# Fitting a nanobody to an archaeal DUF3368 protein

The starting design is a 118-residue nanobody, modelled against the helices of an archaeal DUF3368 domain-containing protein.

Target: METLIRRFENSENIDSKVLEEEIVFLAKNLEILRITGKISNDAFLDAGMIQGGLSIISNLLSQGLKTQDVKGQLKRLKDKSIVLGNSYPELDQLIESMR

Starting nanobody: QVQLQESGGGLVQAGGSLRLSCAASGTISSINYMGWYRQAPGKEREFVATIDRGGSTDYADSVKGRFTISRDNAKNTVYLQMNSLKPEDTAVYYCAVLVSGIRFKFYWGQGTQVTVSS

Co-folded model of the target and the binder:
Amino acid sequence: METLIRRFENSENIDSKVLEEEIVFLAKNLEILRITGKISNDAFLDAGMIQGGLSIISNLLSQGLKTQDVKGQLKRLKDKSIVLGNSYPELDQLIESMR
Amino acid sequence: QVQLQESGGGLVQAGGSLRLSCAASGTISSINYMGWYRQAPGKEREFVATIDRGGSTDYADSVKGRFTISRDNAKNTVYLQMNSLKPEDTAVYYCAVLVSGIRFKFYWGQGTQVTVSS
């Protein structure tokens, strides 16, 4: 999860279309990992918070917010993704291996 | 099919308190994420507070120490206790909810007005 978020954390201009494509990738592969038993239901639900936060950011950008206006929320999501990685150490690599 | 019902907004004097509620109803398997956002006239919608399924909270710097988010999982309801209100807190407050099932679905509430008079 944190690898995905890092792609945007230092961007001066987050393209909402690019962010939406990453959210679709995340949603699809979390579902696959859950269905195939590669992650637990708890891991899926906890990762959903990061997905939900990214979806809110994407929605706000599409409504006209600037990247500067959402940077704080993105940083908070990055911090949460690091905590998630402590609970599910394999999750980030499992997701990234689906690329 | 999730319906969000927000309540608790209104007019209050500076220094006063309000408690907002957002109840989710309908076909709900699990509520993963709940939060509050606000939009003042002429401004962009901004983050206020979130609470995750484990009860971990996060707040915007402008409301830390004054606002408290909580949730009642049995009622599928999120609350925002707003204390020491300032005129700068005047906004429409929106509930945001992520519902889990086979796939995640995200919902905004319709908003409740909070007006803080000096």
């Amino acid at each position: 999860m944190e690898t995905l978020i890092r792609r945007f954390e230092n961007s001066e201009n987050i393209d909402s279309k690019v962010l939406e494509e990453e959210i679709v990738f995340l949603a699809k592969n979390l579902e696959i990992l859950r269905i195939t038993g590669k992650i637990s239901n708890d891991a899926f639900l906890d990762a959903g918070m990061i997905q939900g936060g990214l979806s809110i950011i994407s929605n706000l950008l599409s409504q006209g917010l600037k990247t500067q206006d959402v940077k704080g929320q993105l940083k908070r999501l990055k911090d949460k993704s690091i905590v998630l990685g402590n609970s599910y150490p394999e999750l980030d690599q499992l997701i990234e291996s689906m690329r | 099919q999730v319906q969000l019902q927000e309540s608790g907004g209104g007019l209050v004097q500076a220094g006063g308190s309000l408690r907002l509620s957002c109840a989710a109803s309908g076909t709900i398997s699990s509520i993963n994420y709940m939060g509050w956002y606000r939009q003042a006239p002429g401004k962009e919608r901004e983050f206020v507070a979130t609470i995750d399924r484990g009860g971990s909270t996060d707040y915007a710097d402008s409301v830390k120490g004054r606002f408290t988010i909580s949730r009642d999982n049995a009622k599928n309801t999120v609350y925002l206790q707003m204390n020491s209100l300032k005129p700068e807190d005047t906004a429409v407050y929106y509930c945001a909810v992520l519902v889990s099932g086979i796939r995640f679905k995200f919902y905004w509430g319709q908003g409740t007005q909070v007006t803080v008079s000096s």

Numbering runs sequentially along each chain and follows no antibody scheme. All structures and binding effects here come from computation, not measurement.

The binder uses all three CDR loops. In CDR1, Asn32 hydrogen-bonds to the backbone of target Leu45. In CDR2, Arg53 forms salt bridges with target Asp42 and Asp46, and Asp58 with target Arg76. In CDR3, Phe104 lies against target Phe44, Leu45, Gly48 and Gln51. The framework joins in too, with Tyr37 and Trp108 touching target Ile56.

Each trial alters the baseline, meaning the best design so far.

## Trial 1

Problem: Tighter or looser predicted binding after R53D+F104L?

Solution: Much looser, and the model cannot place the binder reliably. Aspartate puts a negative charge where the binder's Arg53 paired with target Asp42 and Asp46, while leucine offers less surface than Phe104 did near target Phe44. Either could be responsible.

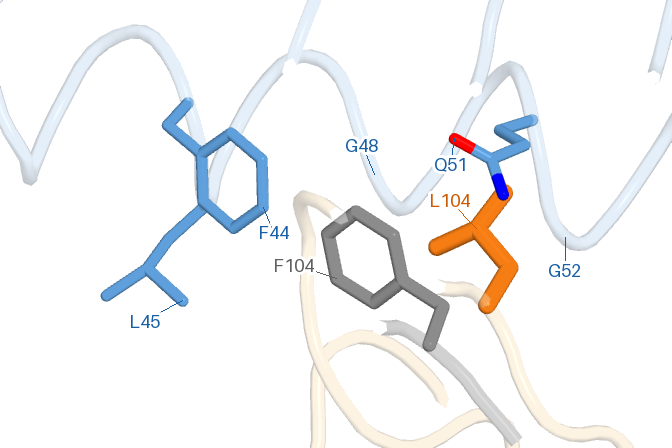
F104L laid onto the earlier pose near target Phe44, Leu45 and Gln51, with the old side chain gray, the new one orange and target residues blue. Each close-up shows one of several predicted models, with close polar atoms joined by dashes; the text goes by what most predictions agree on, which may be fewer bonds.

## Trial 2

Problem: Should D52N+S100F be avoided?

Solution: No, it greatly boosts predicted binding and becomes the baseline. The binder's Asp52 only rested against target Met49. Asn52 keeps that contact and hydrogen-bonds to target Asp46 and the Leu45 backbone, using an amide donor that aspartate lacks. In CDR3, Phe100 reaches target Phe44, where serine only grazed Leu45.

The pose also shifts: binder Ser56 gains a hydrogen bond to target Asp46, and Arg53 loses both salt bridges. Neither change can take sole credit.

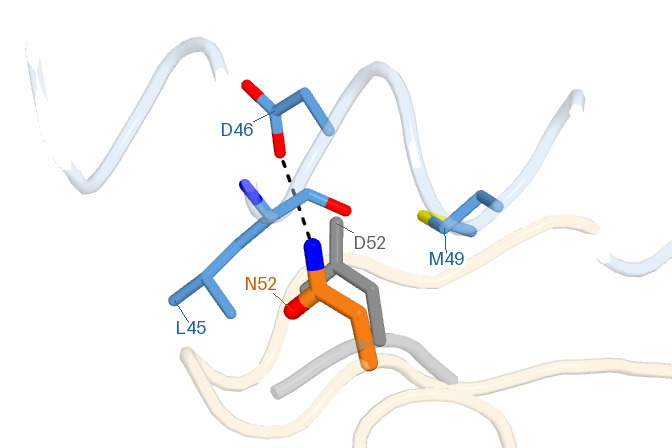
D52N near target Leu45, Asp46 and Met49, with the old binder laid onto the new pose.

## Trial 3

Problem: Claim: D58V+L98Y is a better predicted binder than the baseline. Agree or disagree?

Solution: Disagree; it is far worse, with no dependable pose. Valine cannot reproduce the binder's Asp58 salt bridge to target Arg76. Tyrosine may also be too large where Leu98 skimmed target Gln51, Gly52 and Ser55.

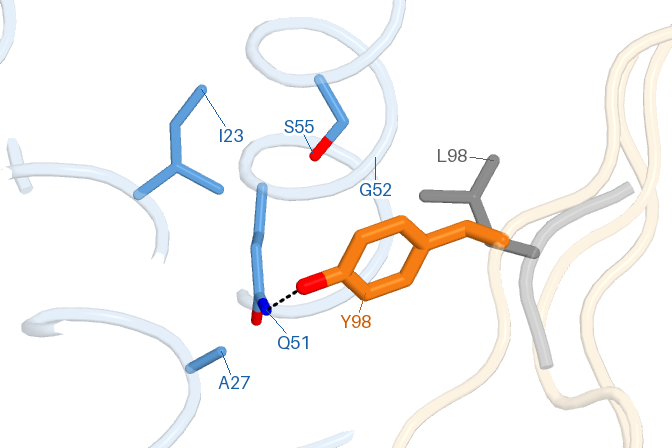
L98Y near target Gln51, Gly52 and Ser55.

## Trial 4

Problem: What is your best estimate: does N32T strengthen, weaken or preserve binding?

Solution: It weakens binding, by this estimate. The binder's Thr32 still touches target Leu45 but loses asparagine's hydrogen bond to that residue's backbone. The shorter side chain probably cannot reach.

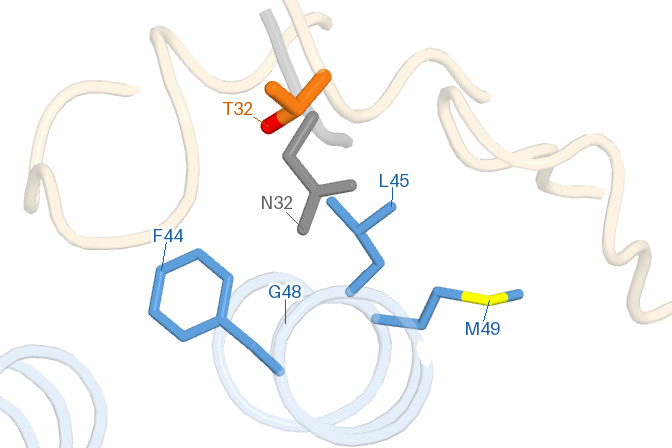
N32T near target Phe44, Leu45 and Met49.

## Trial 5

Problem: Does D58H reduce the binder's predicted affinity?

Solution: Yes, sharply, and the pose becomes uncertain. The binder's Asp58 paired with target Arg76 and lay against Lys80. Histidine brings a ring and no negative charge to that basic patch. As a lone change, it suggests that the acid matters.

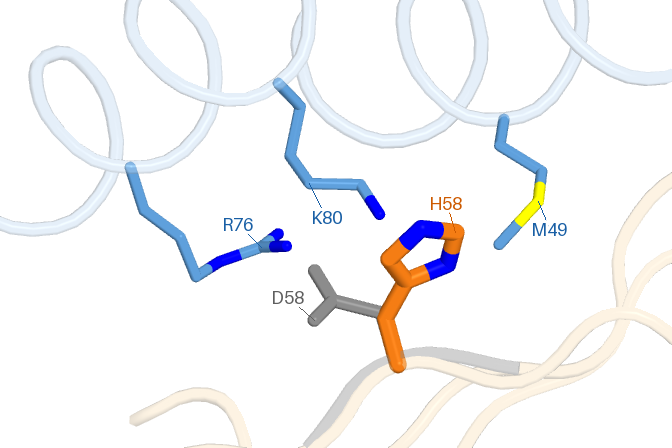
D58H laid onto the earlier pose near target Met49, Arg76 and Lys80.

## Trial 6

Problem: Tighter or looser predicted binding after N32W+Y33G?

Solution: Far looser, with no trustworthy placement. Both changes remodel CDR1. A bulky indole replaces the amide bonded to the target's Leu45 backbone, and glycine removes the ring covering target Met49 and Gly52. Their separate costs are unknown.

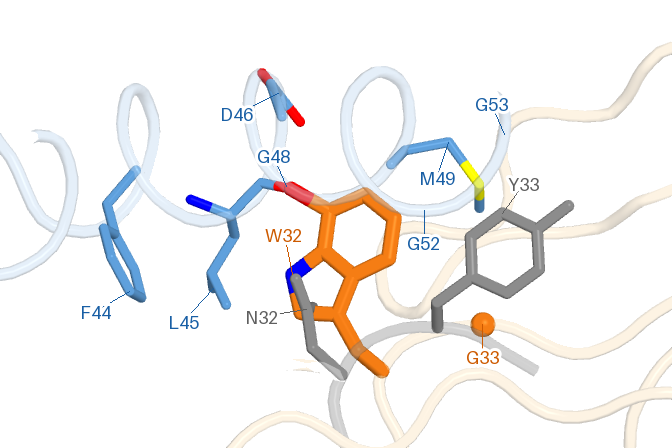
N32W+Y33G near target Leu45, Met49 and Gly52.

## Trial 7

Problem: Should N32I be avoided?

Solution: Yes, predicted binding drops steeply. The binder's Ile32 loses both the hydrogen bond and the packing at target Leu45, and merely brushes Gln51. Like threonine, isoleucine branches close to the backbone and lacks an amide, which may explain why both fare poorly.

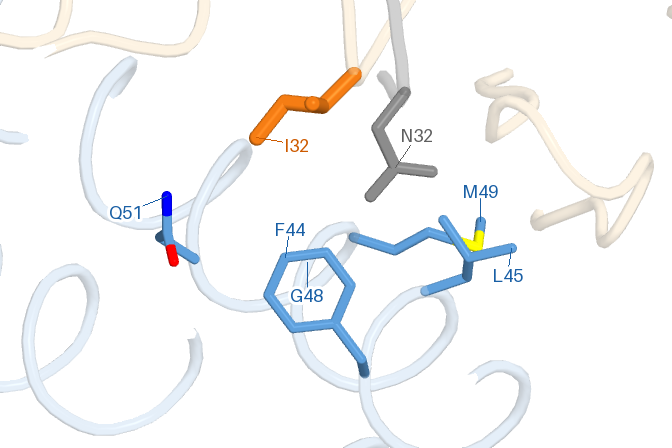
N32I near target Leu45, Gly48 and Gln51.

## Trial 8

Problem: Claim: F106P improves on the baseline's predicted binding. Agree or disagree?

Solution: Agree, and it becomes the baseline. The binder's Phe106 leaned on target Asn59, whereas proline touches both Asn59 and Ile56. Binder Tyr33 also gains target Gly53, and Leu98 gains Ser55, so a smaller residue may let the binder settle closer. Asn32 loses its hold on target Leu45, showing that this bond can be traded away.

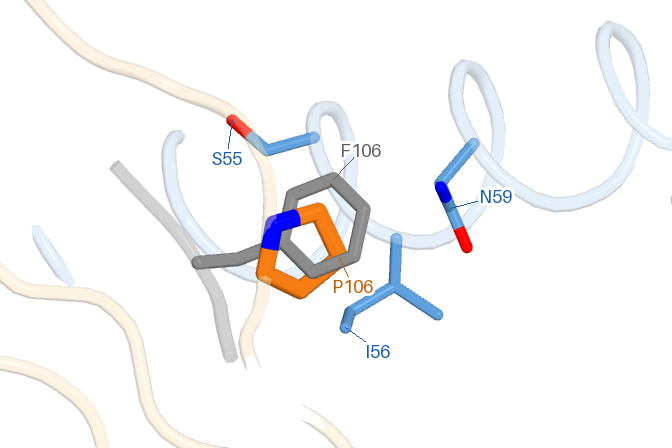
F106P near target Ser55, Ile56 and Asn59.

## Trial 9

Problem: Would you estimate that R53S+K105P strengthens, weakens or preserves binding?

Solution: It preserves binding, by this estimate, so the baseline stays. The binder's Arg53, already without its salt bridges, only rested on target Leu45, which serine still grazes. Lys105 had no steady partner, and proline just skims target Asn59. Both positions look peripheral in this pose.

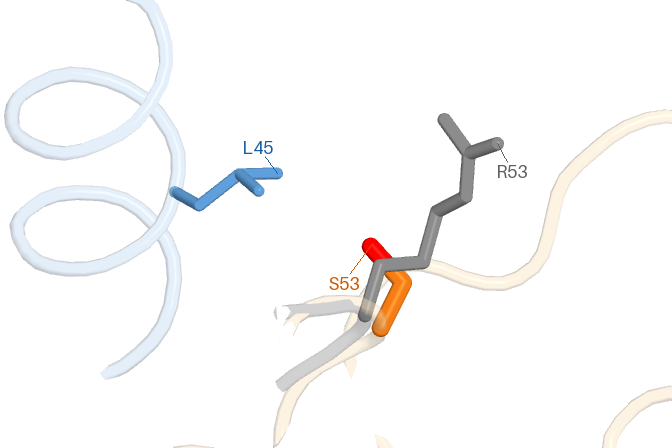
R53S near target Leu45.

## Trial 10

Problem: Does N32V+T50W reduce predicted affinity?

Solution: Yes, it seems to fall a long way. The binder's Val32 gives up the faint remaining contact with target Leu45. In CDR2, Trp50 presses against target Met49, which threonine hardly reached, but binder Tyr33 comes off target Gly52 and Gly53. The indole may crowd Tyr33, though valine could share the blame.

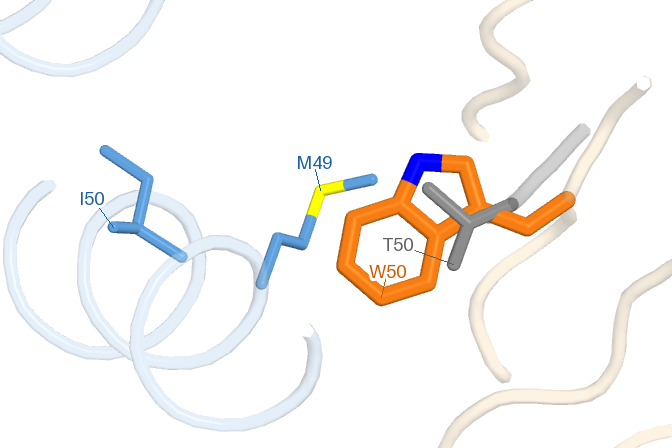
T50W near target Met49 and Ile50.

## Trial 11

Problem: Tighter or looser predicted binding after L98V+P106L?

Solution: Tighter, and both changes carry forward. Each CDR3 position keeps its partners: Val98 meets target Gly52 and Ser55, and Leu106 meets target Ile56 and Asn59. Meanwhile, binder Asn32 recovers its hydrogen bond and packing at target Leu45. The gain may come from better seating of the whole binder.

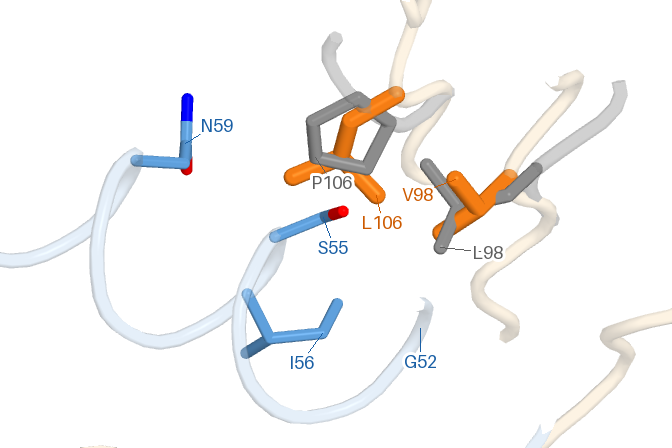
L98V+P106L near target Gly52, Ser55, Ile56 and Asn59.

## Trial 12

Problem: Should S56G+D58T be avoided?

Solution: Yes, predicted binding falls heavily and no convincing pose emerges. Glycine removes the binder's Ser56 hydroxyl, which bonded to target Asp46. Threonine removes the charge of Asp58, which by now bridges both target Arg76 and Lys80. CDR2 thus gives up two polar anchors at once.

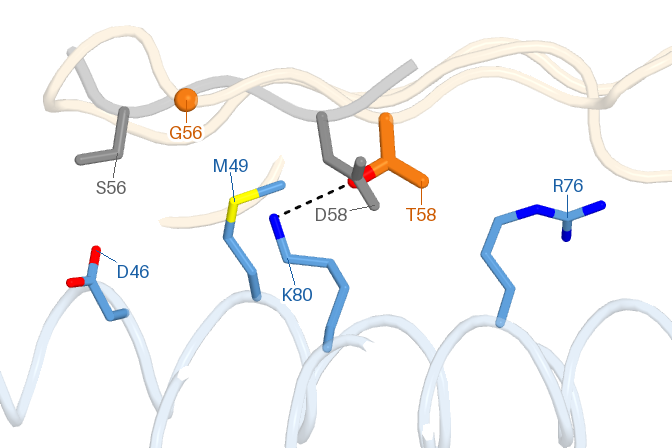
S56G+D58T near target Asp46, Met49, Arg76 and Lys80.

## Trial 13

Problem: Claim: N52S+I102Y is predicted to bind better than the baseline. Agree or disagree?

Solution: Disagree; it is much worse. The binder's Ser52 loses asparagine's hydrogen bonds to target Asp46 and the Leu45 backbone, and Asn32 lets go of Leu45 too. In CDR3, Tyr102 only brushes target Val24 and Lys28, adding little to isoleucine's faint Val24 contact. The shortened side chain at 52 is the likelier cause, though it is not tested alone.

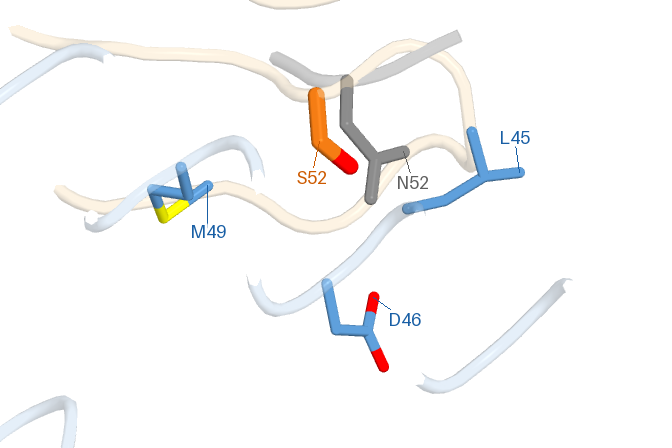
N52S near target Leu45, Asp46 and Met49.

## Trial 14

Problem: By your best estimate, does N52F+T57V strengthen, weaken or preserve binding?

Solution: It is estimated to weaken binding greatly. The binder's Phe52 lies against target Met49 and Lys80 but cannot make asparagine's hydrogen bonds. Val57, like the threonine before it, scarcely touches the target. The pose shifts, pulling binder Asn32 off target Leu45 and Tyr33 off Met49. Hydrophobic bulk seems a poor substitute for the amide.

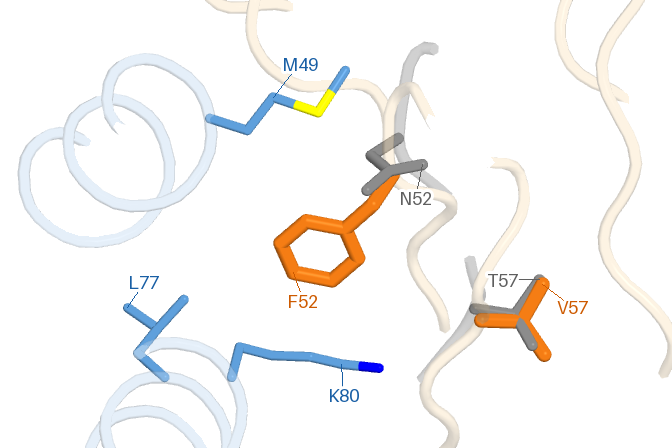
N52F+T57V near target Met49, Leu77 and Lys80, with the old binder laid onto the new pose.

## Trial 15

Problem: Does G54I reduce predicted affinity?

Solution: No, it seems steady, and the baseline is unchanged. Where glycine only grazed target Leu45, the binder's Ile54 contacts both Leu45 and Asp42. However, binder Asn52 stops packing against Leu45, so gain and loss may cancel.

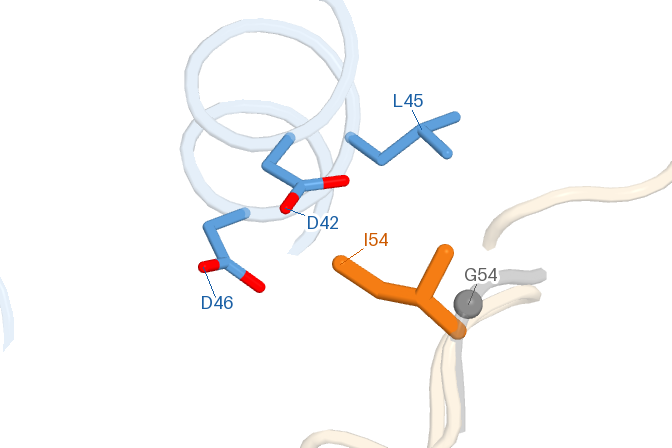
G54I near target Asp42, Leu45 and Asp46.

## Trial 16

Problem: Tighter or looser predicted binding after Y33F?

Solution: Neither, really, so tyrosine stays. The binder's Phe33 keeps target Met49 and Gly52 and adds Gly53 and Ile56, while Val98 loses target Gly52 and Ser55. The hydroxyl appears dispensable. Glycines leave a flat patch on a helix, which either ring can cover.

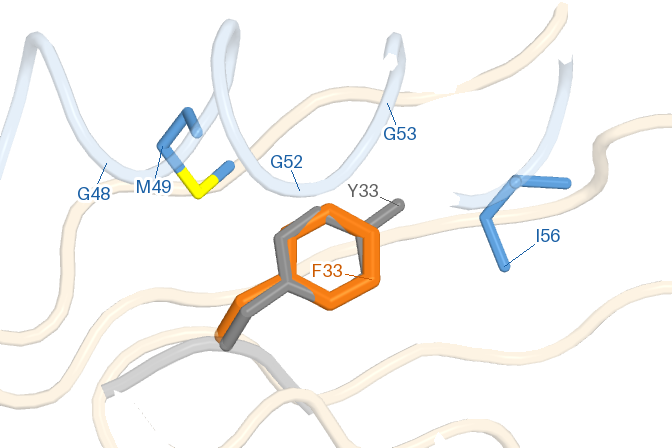
Y33F near target Met49, Gly52, Gly53 and Ile56.

## Trial 17

Problem: Should Y33K+D58S be avoided?

Solution: Yes, predicted binding drops sharply and the model finds no reliable placement. Lysine puts a flexible, charged chain where the binder's ring covered target Met49 and Gly52. Serine forfeits the salt bridges to target Arg76 and Lys80. Since replacing Asp58 alone was already damaging, lysine's share is unclear.

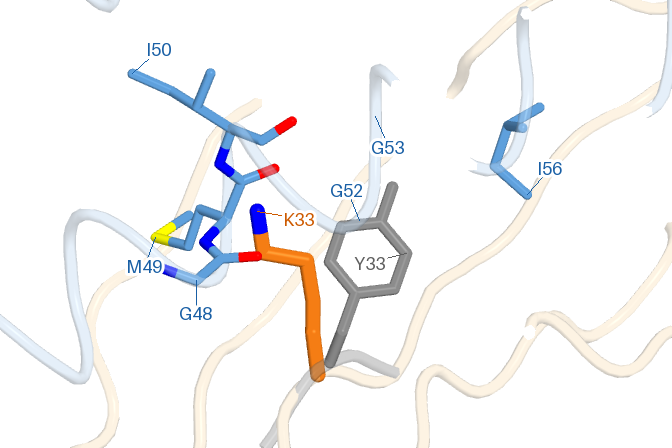
Y33K laid onto the earlier pose near target Met49, Gly52 and Ile56.

## Trial 18

Problem: Claim: A96S+L106F beats the baseline in predicted binding. Agree or disagree?

Solution: Disagree; it is worse. The binder's Ser96, like alanine, hardly reaches target Ile56. Phe106 keeps target Asn59 but trades Ile56 for Ser55, while Val98 picks up Ile56. The loss fits trial 8 in suggesting that a large ring sits poorly at 106, although serine may contribute.

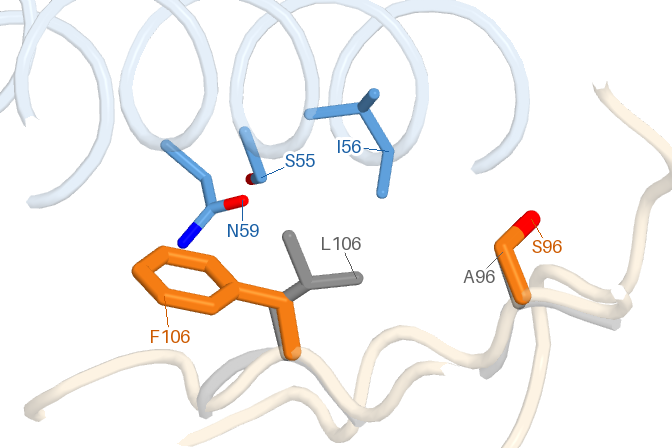
A96S+L106F near target Ser55, Ile56 and Asn59.

## Trial 19

Problem: What would you estimate for F104R+L106A: does it strengthen, weaken or preserve binding?

Solution: It strengthens binding, by this estimate, and becomes the baseline. The binder's Phe104 had come to lie against target Glu20, Ile23, Val24 and Ser55. Arg104 runs along target Ile23, Ala27 and Gln51, forms a salt bridge with Glu31 and hydrogen-bonds to Gln51, while its backbone bonds to Ser55. A long chain with a charged tip seems to suit this partly nonpolar, partly acidic surface.

Despite its size, binder Ala106 keeps target Ile56 and Asn59. The two changes share the credit.

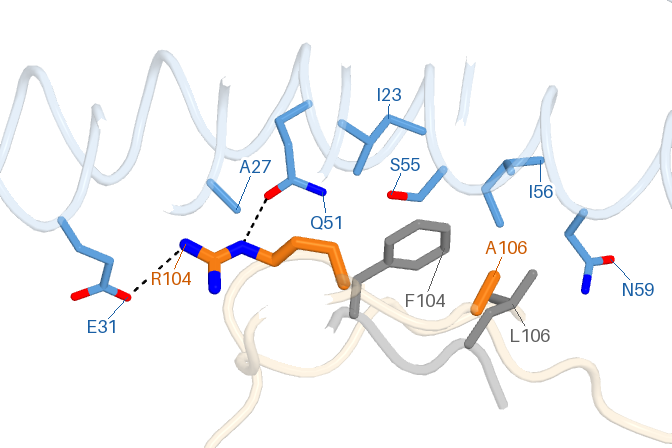
F104R+L106A near target Ala27, Glu31, Gln51, Ile56 and Asn59.

## What this target wants

The best design overall comes from trial 19 and carries D52N+L98V+S100F+F104R+F106A. It is predicted to bind far better than the start, with a confidently modelled interface.

Final nanobody: QVQLQESGGGLVQAGGSLRLSCAASGTISSINYMGWYRQAPGKEREFVATINRGGSTDYADSVKGRFTISRDNAKNTVYLQMNSLKPEDTAVYYCAVVVFGIRRKAYWGQGTQVTVSS

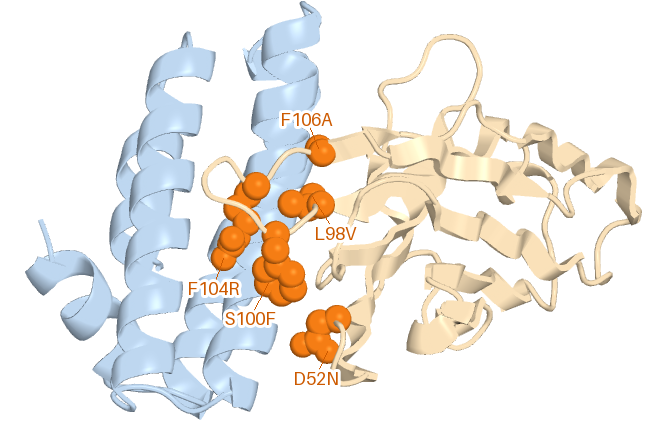
The final complex, with the target pale blue, the binder pale orange and side chains that differ from the start as orange spheres.

In CDR1 and CDR2, the predictions favor well-placed polar groups. The binder's Asn32 and Asn52 bond to the target's Leu45 backbone, and Asn52 and Ser56 bond to target Asp46. Binder Asp58 answers target Arg76 and Lys80, and every variant replacing it loses a dependable pose.

Across target Met49, Gly52, Gly53 and Ile56, they favor an aromatic ring at binder position 33, either tyrosine or phenylalanine. Compact nonpolar residues at 98 and 106 sit alongside, with framework Tyr37 and Trp108 also covering target Ile56.

Farther along CDR3, the favored design sets Phe100 against target Phe44, and Arg103 and Arg104 against target Glu20 and Glu31. None of these is tested alone. Binder positions 53, 54 and 105 look tolerant once Arg53's salt bridges are gone.

The predictions argue against removing the acid at binder position 58 or the amides at 32 and 52, and against phenylalanine at 106. More tentatively, since these changes came in pairs, they disfavor losing the ring at 33 or adding bulky aromatics at 50 or 98.